# Design review of a minibinder against a bacterial DUF4258 protein

The surface covered by the binder ran across strands of the target, a bacterial DUF4258 domain-containing protein, and onto a neighbouring helix and several loops. The strands presented tyrosine, valine and isoleucine side chains, the helix carried a pair of arginines, and the loops mixed aromatic rings with charged groups. The 92-residue binder met this surface mainly through its second helix.

Target sequence: MEINNIRDAVRDMRLVWNKHILERMMKRGVSREEVKQAILYGEIIEEYPNDYPFPSCLILYNHLRPLHIVAAYSEENRNAYIITAYIPDSDHFESDLKTRRVQ

Starting binder sequence: MSKLLIESLLDVEGGDPDGEKFKRLAEEIAEKVGIDVNYLAANVLSAIRDLANQEPLSGKTQVQYIDYGKFVVKVIKPPDSNKVLVELIEKQ

Predicted structure:
Amino acid sequence: MEINNIRDAVRDMRLVWNKHILERMMKRGVSREEVKQAILYGEIIEEYPNDYPFPSCLILYNHLRPLHIVAAYSEENRNAYIITAYIPDSDHFESDLKTRRVQ
Amino acid sequence: MSKLLIESLLDVEGGDPDGEKFKRLAEEIAEKVGIDVNYLAANVLSAIRDLANQEPLSGKTQVQYIDYGKFVVKVIKPPDSNKVLVELIEKQ
Repeated sequence: MEINNIRDAVRDMRLVWNKHILERMMKRGVSREEVKQAILYGEIIEEYPNDYPFPSCLILYNHLRPLHIVAAYSEENRNAYIITAYIPDSDHFESDLKTRRVQ
Repeated sequence: MSKLLIESLLDVEGGDPDGEKFKRLAEEIAEKVGIDVNYLAANVLSAIRDLANQEPLSGKTQVQYIDYGKFVVKVIKPPDSNKVLVELIEKQ
């Protein structure tokens, strides 16, 4: 997955926000602006090339607080889809917030 | 009384859905609900990724609901499991 394609979608206002993710973001107190900043300046820490409907990746951005974003990208329509956004916890990731804990 | 229309168990690893099985499930659900399959699939993937990455310490089954009016999609993750159960339910 090319991070620059997703970042271009942010810059060109080609982000897709569906009702489910917006409802979850509201409950978590995560803003659309935080998600955009995380995509622009964060780092890919996992890739999911077999995700449907489109390949996706997990992005970490740790500025004012840690944020995980899962974003999918459609090469066909050049849109990025925000799959989920949340504040990571230590139950699933090591203290670096990048390494999955083995369960 | 609600009615269970579709139920499918997906194997996921690190929050990754089973690619081909998930695609077929999304097509069936989208057809019954009457919405775009990519839109439906993105919403279900959102629930799967949330549940896979945010399971609480309590060890309880976690559920997310995606409401499509007459229909609801339930995404269910048992504790300490690498699986999710996806159900399509008709409200009534």

All structures and effects on binding were computed from a model's assessment of the interface, and none was measured. Each trial was made on the parent sequence, meaning the best design up to that point, and was compared with it.

## Charged side chains at the interface

Trial 1 made the substitution Arg49Tyr in the binder's second helix, where the arginine lay against target Tyr48 and Val70 and formed a salt bridge with Asp51. The mutant's predicted binding was diminished. The tyrosine kept both packing partners, added target Ile83 and hydrogen-bonded to Asp51, which suggested that extra packing did not make up for the missing positive charge.

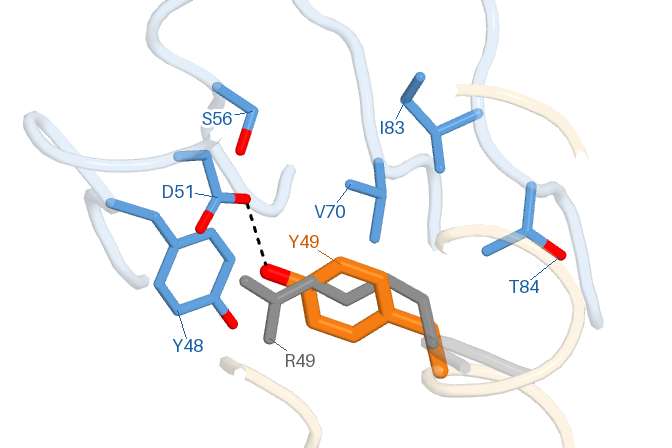
Arg49Tyr, with the old side chain in gray, the new one in orange and target residues, including Tyr48, Asp51, Val70 and Ile83, in blue. Each close-up shows one of several predicted models, with close polar atoms joined by dashes; a bond that most other predictions lack is treated as absent in the text.

Trial 2 placed Asp16Trp in a binder loop, replacing an aspartate that touched target Tyr48 and sat near the like charge of target Asp51. Computed binding was far lower. The variant could not be placed on the target with confidence, so its contacts were unknown, but the indole may have been too bulky for the site.

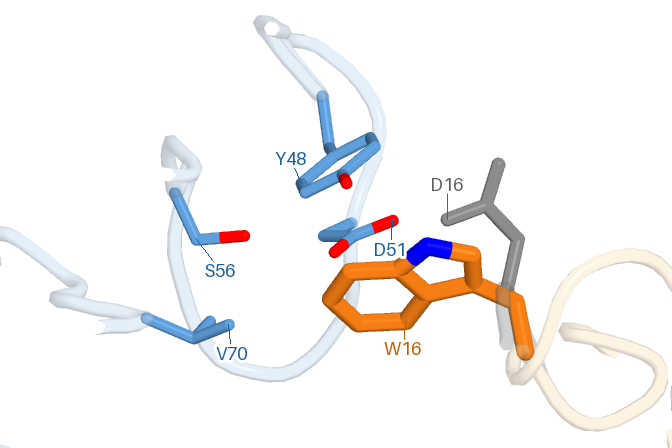
Asp16Trp beside target Tyr48, Asp51, Ser56 and Val70.

Trial 3 tested Asp50Thr in the second helix, where the aspartate formed salt bridges with target Arg24 and Arg28 and a hydrogen bond with Thr84. With threonine in place, the binder was predicted to underperform the parent sequence by a wide margin. No reliable pose emerged. A short, beta-branched side chain may have given up those interactions while offering little in return and suiting the helix poorly.

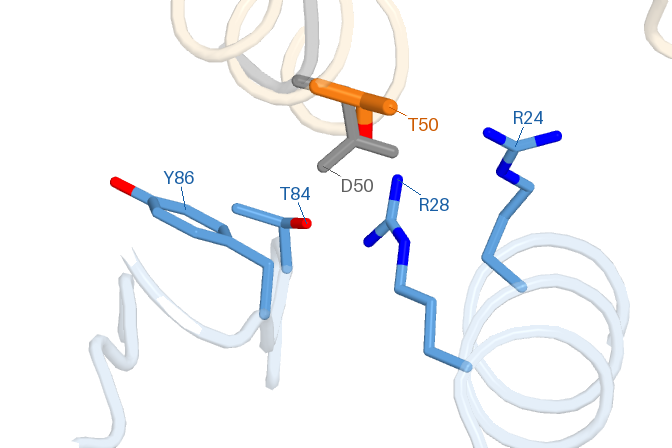
Asp50Thr laid onto the parent's pose, with target Arg24, Arg28, Thr84 and Tyr86.

Trial 4, Arg49Lys, again replaced the binder arginine that contacted target Tyr48, Val70 and Asp51. Predicted binding was enhanced, and the variant became the parent sequence. Lysine kept the same packing partners and the salt bridge, so the contacts alone did not explain the gain. Taken with the tyrosine result, it suggested that the site suited a positive charge on a slender chain.

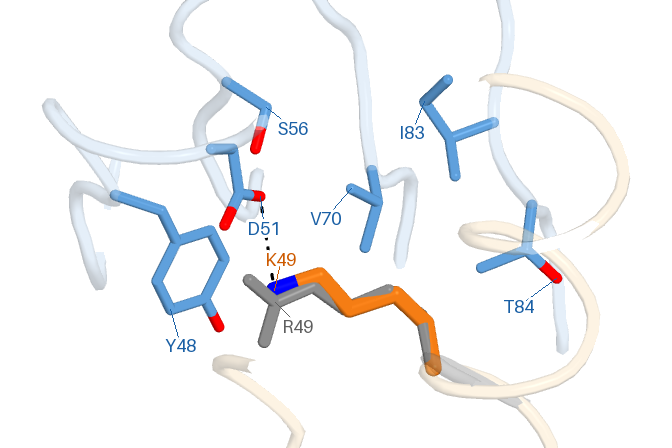
Arg49Lys among target Tyr48, Asp51, Val70 and Ile83.

## Along the face of the second helix

Trial 5 introduced Asn53Glu. The binder's asparagine rested on target Tyr86 and hydrogen-bonded to Tyr86 and Arg100, with a backbone hydrogen bond to His92. Expected binding was much lower, and the model gave no dependable arrangement of the complex. Glutamate is longer and lacks the amide's hydrogen-bond donor, so it probably fitted this network poorly despite the nearby arginine.

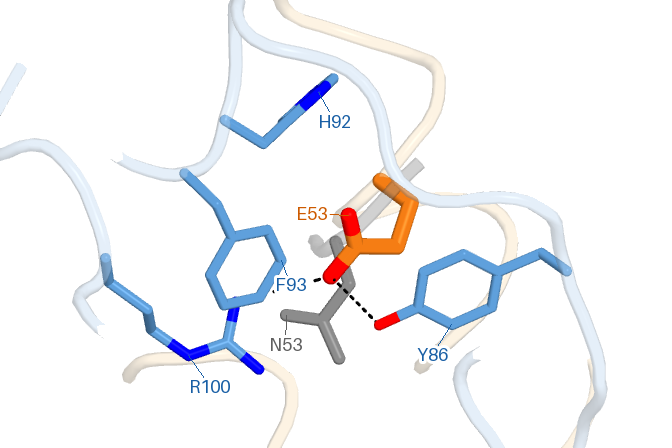
Asn53Glu with target Tyr86, His92, Phe93 and Arg100.

Trial 6 made Ala52Ile, at a binder alanine that only grazed target His92, Arg100 and Gln103. The variant outperformed the parent sequence in the prediction and was carried forward. Isoleucine likewise only brushed His92 and Arg100, while binder Gly14 lost its backbone hydrogen bond to target Arg100 and binder Lys49 lost contact with target Val70. These changes offered no clear reason for the improvement.

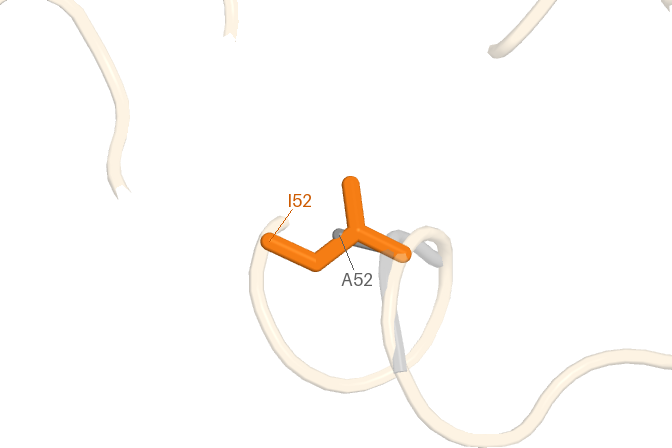
Ala52Ile, with no target residue close enough to be drawn.

Trial 7 tested Ser46Tyr. The binder's serine sat against target His20 and Ile83 and hydrogen-bonded to the Ile83 backbone. Modelled binding was greatly diminished. Tyrosine touched target His20, Ile21, Arg24 and Ile83 but lacked the backbone bond, and binder Ala26, Ala41 and Leu45 lost their respective contacts with target Tyr52, Pro53 and Ile83. The large ring probably wedged the surfaces apart.

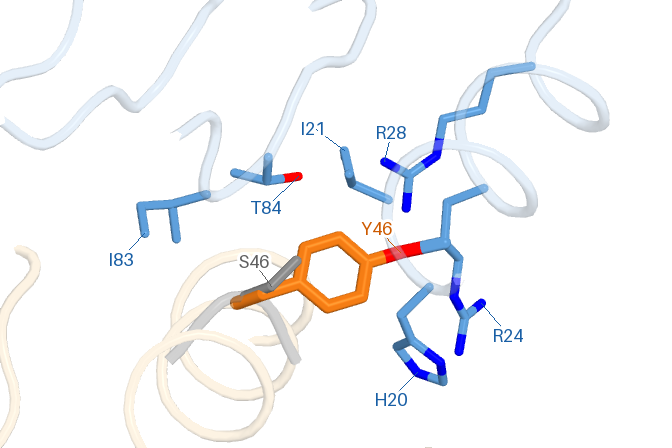
Ser46Tyr near target His20, Ile21, Arg24 and Ile83.

Trial 8 combined Lys23Val, at a first-helix lysine lying against target Tyr52, with Ser46Val, at the serine bonded to target Ile83. For this pair, predicted binding was far lower, and no trustworthy pose was obtained. Loss of the serine hydroxyl was a plausible cause, but the effects of the two substitutions could not be separated.

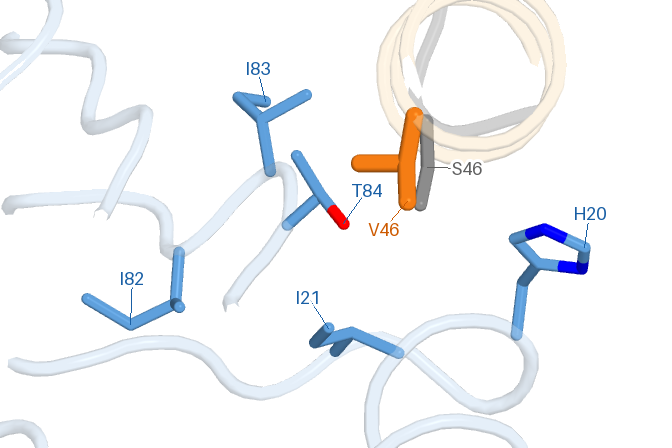
Ser46Val laid onto the parent's pose, with target His20, Ile21, Ile83 and Thr84.

Trial 9 placed Ala42Glu where the binder's alanine made glancing contact with target Asn18, Pro53 and Ile83. The variant was predicted to fall far short of the parent sequence. Its position on the target was uncertain, though the cost of burying a carboxylate beside largely nonpolar side chains could account for the result.

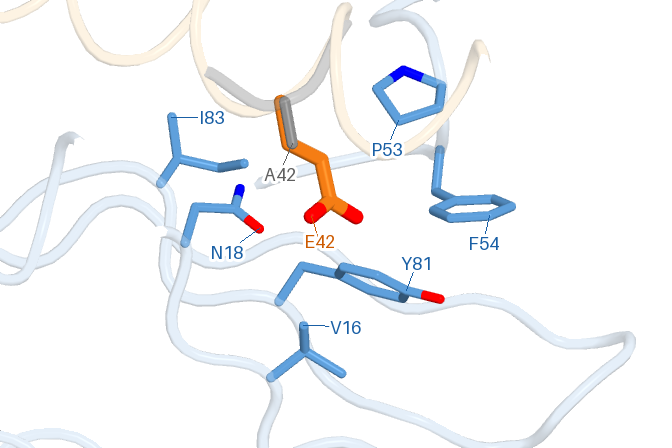
Ala42Glu laid onto the parent's pose, near target Asn18, Pro53, Tyr81 and Ile83.

## Hydrogen-bonding side chains of the helix and strand

Trial 10 made Gln54Ser at the end of the second helix, where the glutamine hydrogen-bonded to target Arg28 and leaned on Tyr86. Predicted binding was preserved, and the parent sequence stayed unchanged. Serine kept both interactions, which suggested that the longer side chain was dispensable. Among other shifts, binder Glu55 gained a salt bridge with target Arg28, while binder Asn53 lost contact with target Phe93.

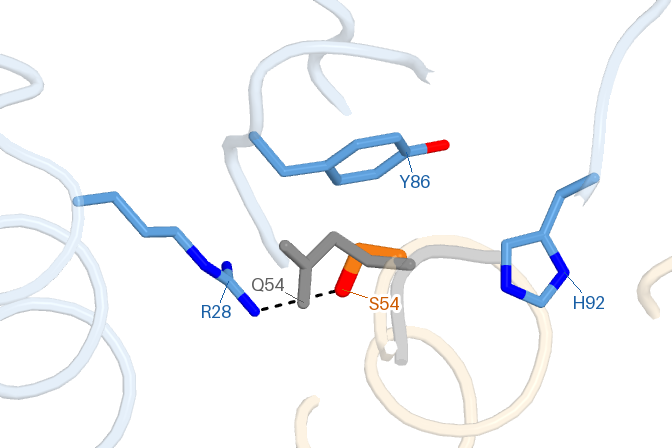
Gln54Ser with target Arg28, Tyr86 and His92.

Trial 11, Ser46Asn, put an amide in place of the binder hydroxyl that bonded to the backbone of target Ile83. Computed binding was far lower, with no convincing placement of the binder. Alongside the tyrosine and valine variants, this suggested that polarity alone was insufficient and that the site needed serine's small size and bonding geometry.

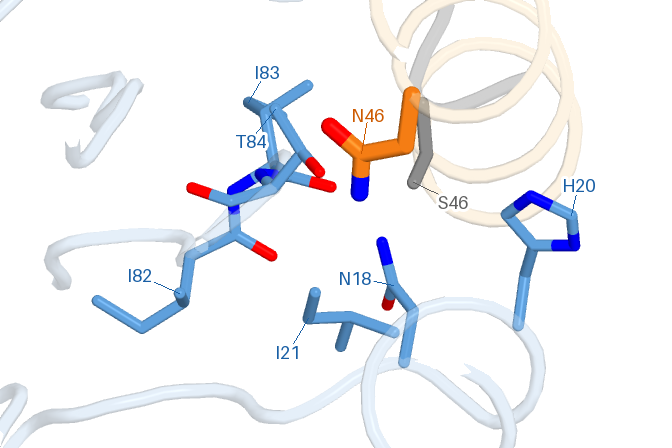
Ser46Asn laid onto the parent's pose, among target Asn18, His20, Ile21 and Ile83.

Trial 12 tested Gln64Leu in the binder's second strand, where the glutamine touched and hydrogen-bonded to target His20. With leucine in place, the binder roughly matched the parent sequence in predicted binding, and the substitution was not kept. Leucine lay against target Arg24 instead, apparently trading one modest interaction for another.

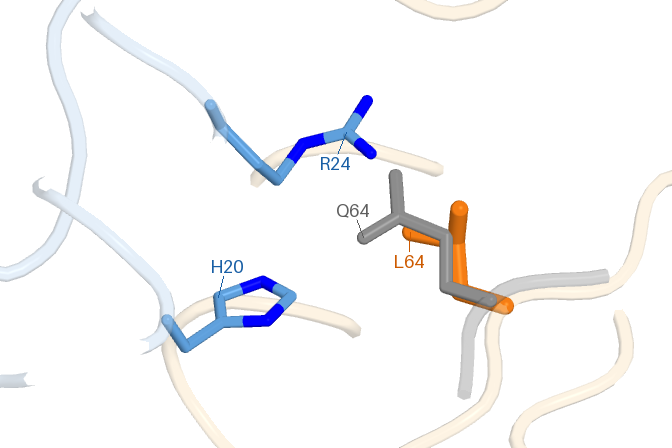
Gln64Leu beside target His20 and Arg24.

Trial 13 introduced Asn53Ile, at the binder asparagine that now contacted target Tyr86 and Phe93 and hydrogen-bonded to Tyr86 and Arg100. Expected binding was sharply diminished. Isoleucine kept the aromatic contacts but neither hydrogen bond. Although some contacts formed elsewhere, binder Val37, Glu55 and Leu57 lost their respective interactions with target Tyr52, His92 and Asp91. As with glutamate, the likely cause was disruption of the network around the amide.

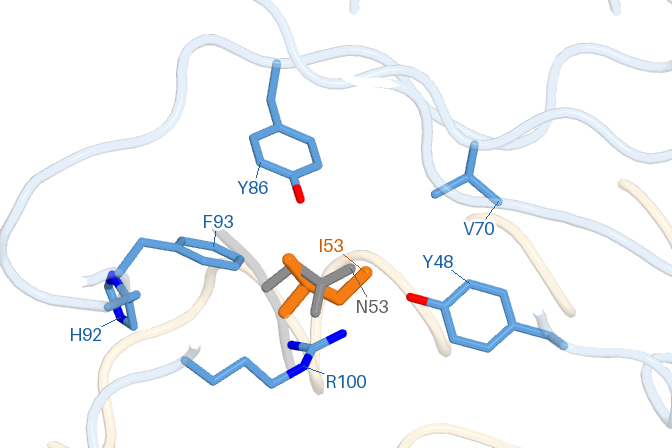
Asn53Ile among target Tyr86, His92, Phe93 and Arg100.

## The target surface around Tyr48 and Pro53

Trial 14 made Asn38Val near the start of the second helix, where the asparagine rested against target Pro53 and Phe54. Predicted binding was higher, and this variant became the parent sequence. Valine kept both contacts and added target Tyr81, while binder Lys49 regained target Val70. A nonpolar side chain probably suited this cluster of rings better than an amide did.

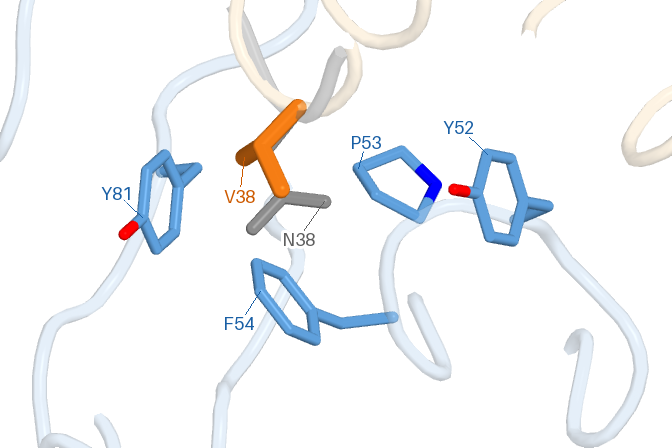
Asn38Val with target Tyr52, Pro53, Phe54 and Tyr81.

Trial 15 placed Gly15Val in a binder loop, at a glycine that scarcely reached target Tyr48 and Arg100. The variant was predicted to underperform the parent sequence. Valine made fuller contact with both residues, but binder Asn53 lost target Phe93. The loop may have needed glycine's conformational freedom, or the added bulk may have disturbed the neighbouring contacts.

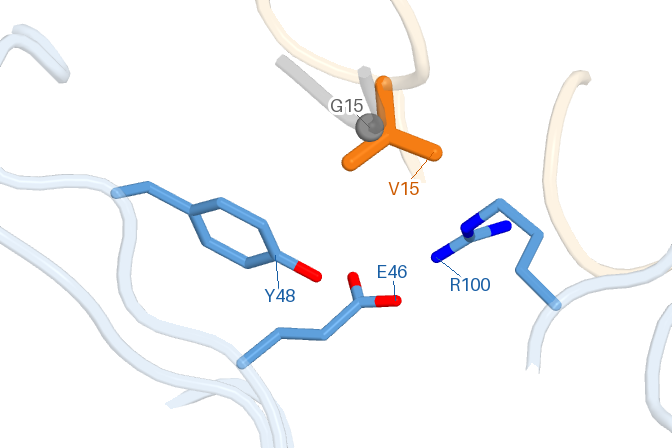
Gly15Val near target Glu46, Tyr48 and Arg100.

Trial 16 paired Asp16Ser with Ala42Leu. The binder's aspartate lay on target Tyr48 close to Asp51, and its alanine lightly touched target Asn18, Pro53 and Ile83. The double mutant's modelled binding was enhanced, and both substitutions were carried forward. Serine kept Tyr48 and hydrogen-bonded to Asp51, while leucine settled against target Pro53 and Tyr81. Binder Lys49 also gained target Ile83, and binder Leu45 lost target Asp51. Relief of charge repulsion and better nonpolar filling were both plausible, but neither substitution was tested alone.

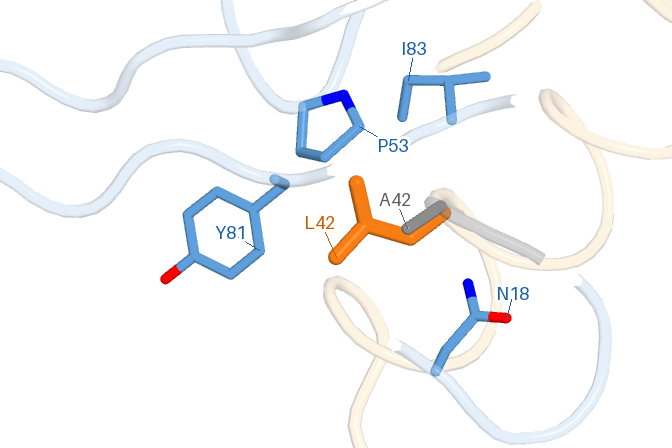
Ala42Leu among target Asn18, Pro53, Tyr81 and Ile83.

## The target's C terminus and arginine pair

Trial 17 tested Asn82Leu, at a binder loop residue lying against the target's terminal Gln103. Computed binding was steady, so the parent sequence was retained. Leucine only skimmed Gln103, and a few contacts shifted along the second helix. This peripheral position seemed to contribute little.

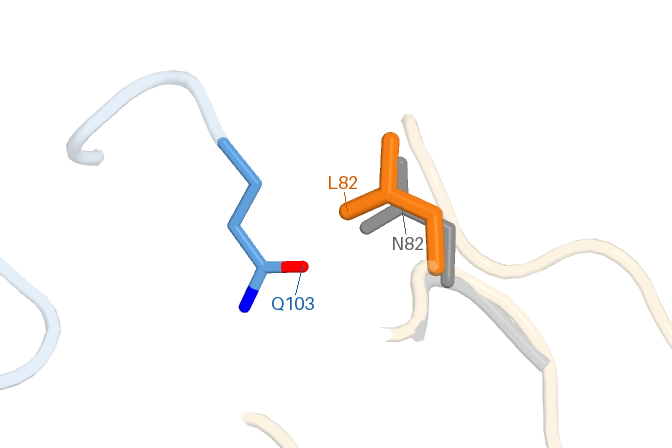
Asn82Leu beside target Gln103.

Trial 18, Asp50Met, replaced the binder aspartate that paired with target Arg24 and Arg28 and hydrogen-bonded to Thr84. The variant was predicted to be about level with the parent sequence and was not adopted. Methionine gave up those polar interactions and lay along Arg24, so the salt bridges appeared replaceable. Its long, helix-compatible side chain may have compensated in a way threonine could not, although the two were tested on different parent sequences.

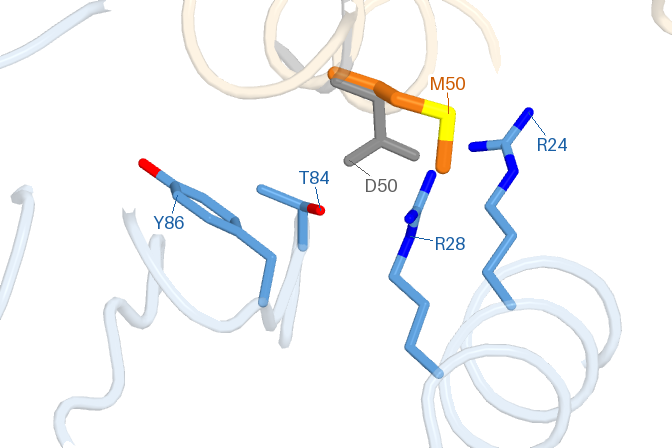
Asp50Met with target Arg24, Arg28, Thr84 and Tyr86.

Trial 19 made Ser81Ala in a binder loop, where the serine had only marginal contact with target Gln103. Predicted binding was preserved, and the parent sequence stood. Alanine made no consistent contact with the target, in keeping with a minor role for this position. Elsewhere, binder Leu45 regained target Asp51, while binder Ser16 and Val37 lost their packing against target Tyr48 and Tyr52, respectively.

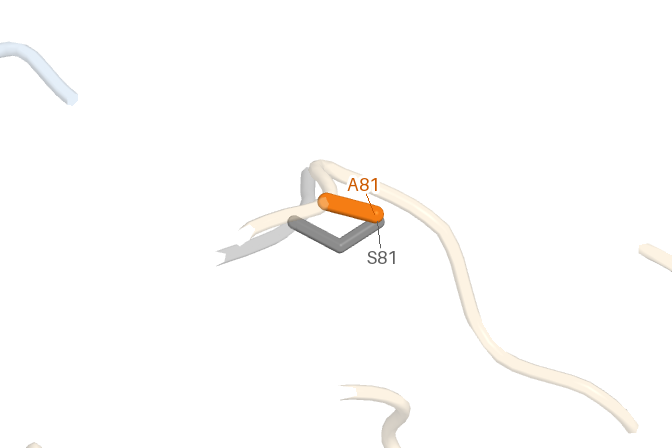
Ser81Ala, with no target residue near enough to be shown.

## The interface as a whole

The best design was the variant from trial 16, which carried Asp16Ser, Asn38Val, Ala42Leu, Arg49Lys and Ala52Ile. Its predicted binding ranked far above that of the starting design, and its interface was modelled with confidence.

Final binder sequence: MSKLLIESLLDVEGGSPDGEKFKRLAEEIAEKVGIDVVYLALNVLSAIKDLINQEPLSGKTQVQYIDYGKFVVKVIKPPDSNKVLVELIEKQ

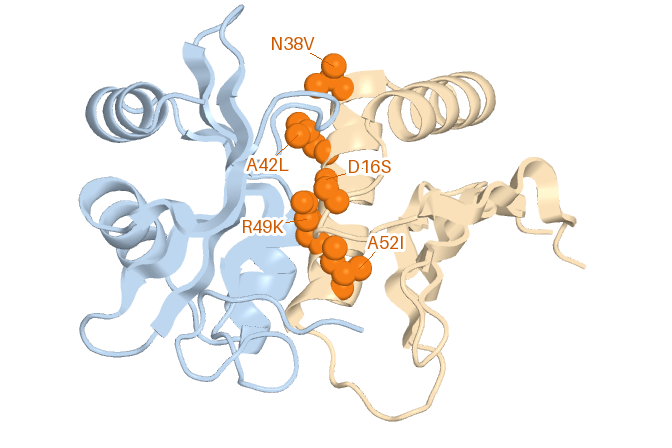
The whole final complex, with the target in pale blue, the binder in pale orange and the side chains that differ from the start as orange spheres.

The predictions favored a helix with closely fitted polar side chains at binder positions 46, 49 and 53. Ser46 bonded to the backbone of target Ile83, Asn53 bonded to target Tyr86 and Arg100, and every variant that replaced either fared far worse. At position 49, lysine was preferred to arginine and arginine to tyrosine, pointing to a slim positive side chain opposite target Asp51.

Around these, the predictions favored nonpolar residues facing target Pro53, Phe54 and Tyr81. These were valine at binder position 38 and leucine at 42, the latter supported only together with a small, neutral serine at 16. Isoleucine was favored at 52 for reasons the contacts did not reveal. Binder Phe22, Lys23, Ala26, Val37 and Ala41 surrounded target Tyr52, though none was tested on its own. Binder positions 54, 64, 81 and 82 each tolerated the one substitution tried, and position 50 accepted either aspartate or methionine.

The changes to avoid in the binder, according to the predictions, were valine at 15, a bulky ring at 16, a negative charge at 42, tyrosine at 49, threonine at 50, and the loss of the hydrogen bonds made by Ser46 and Asn53.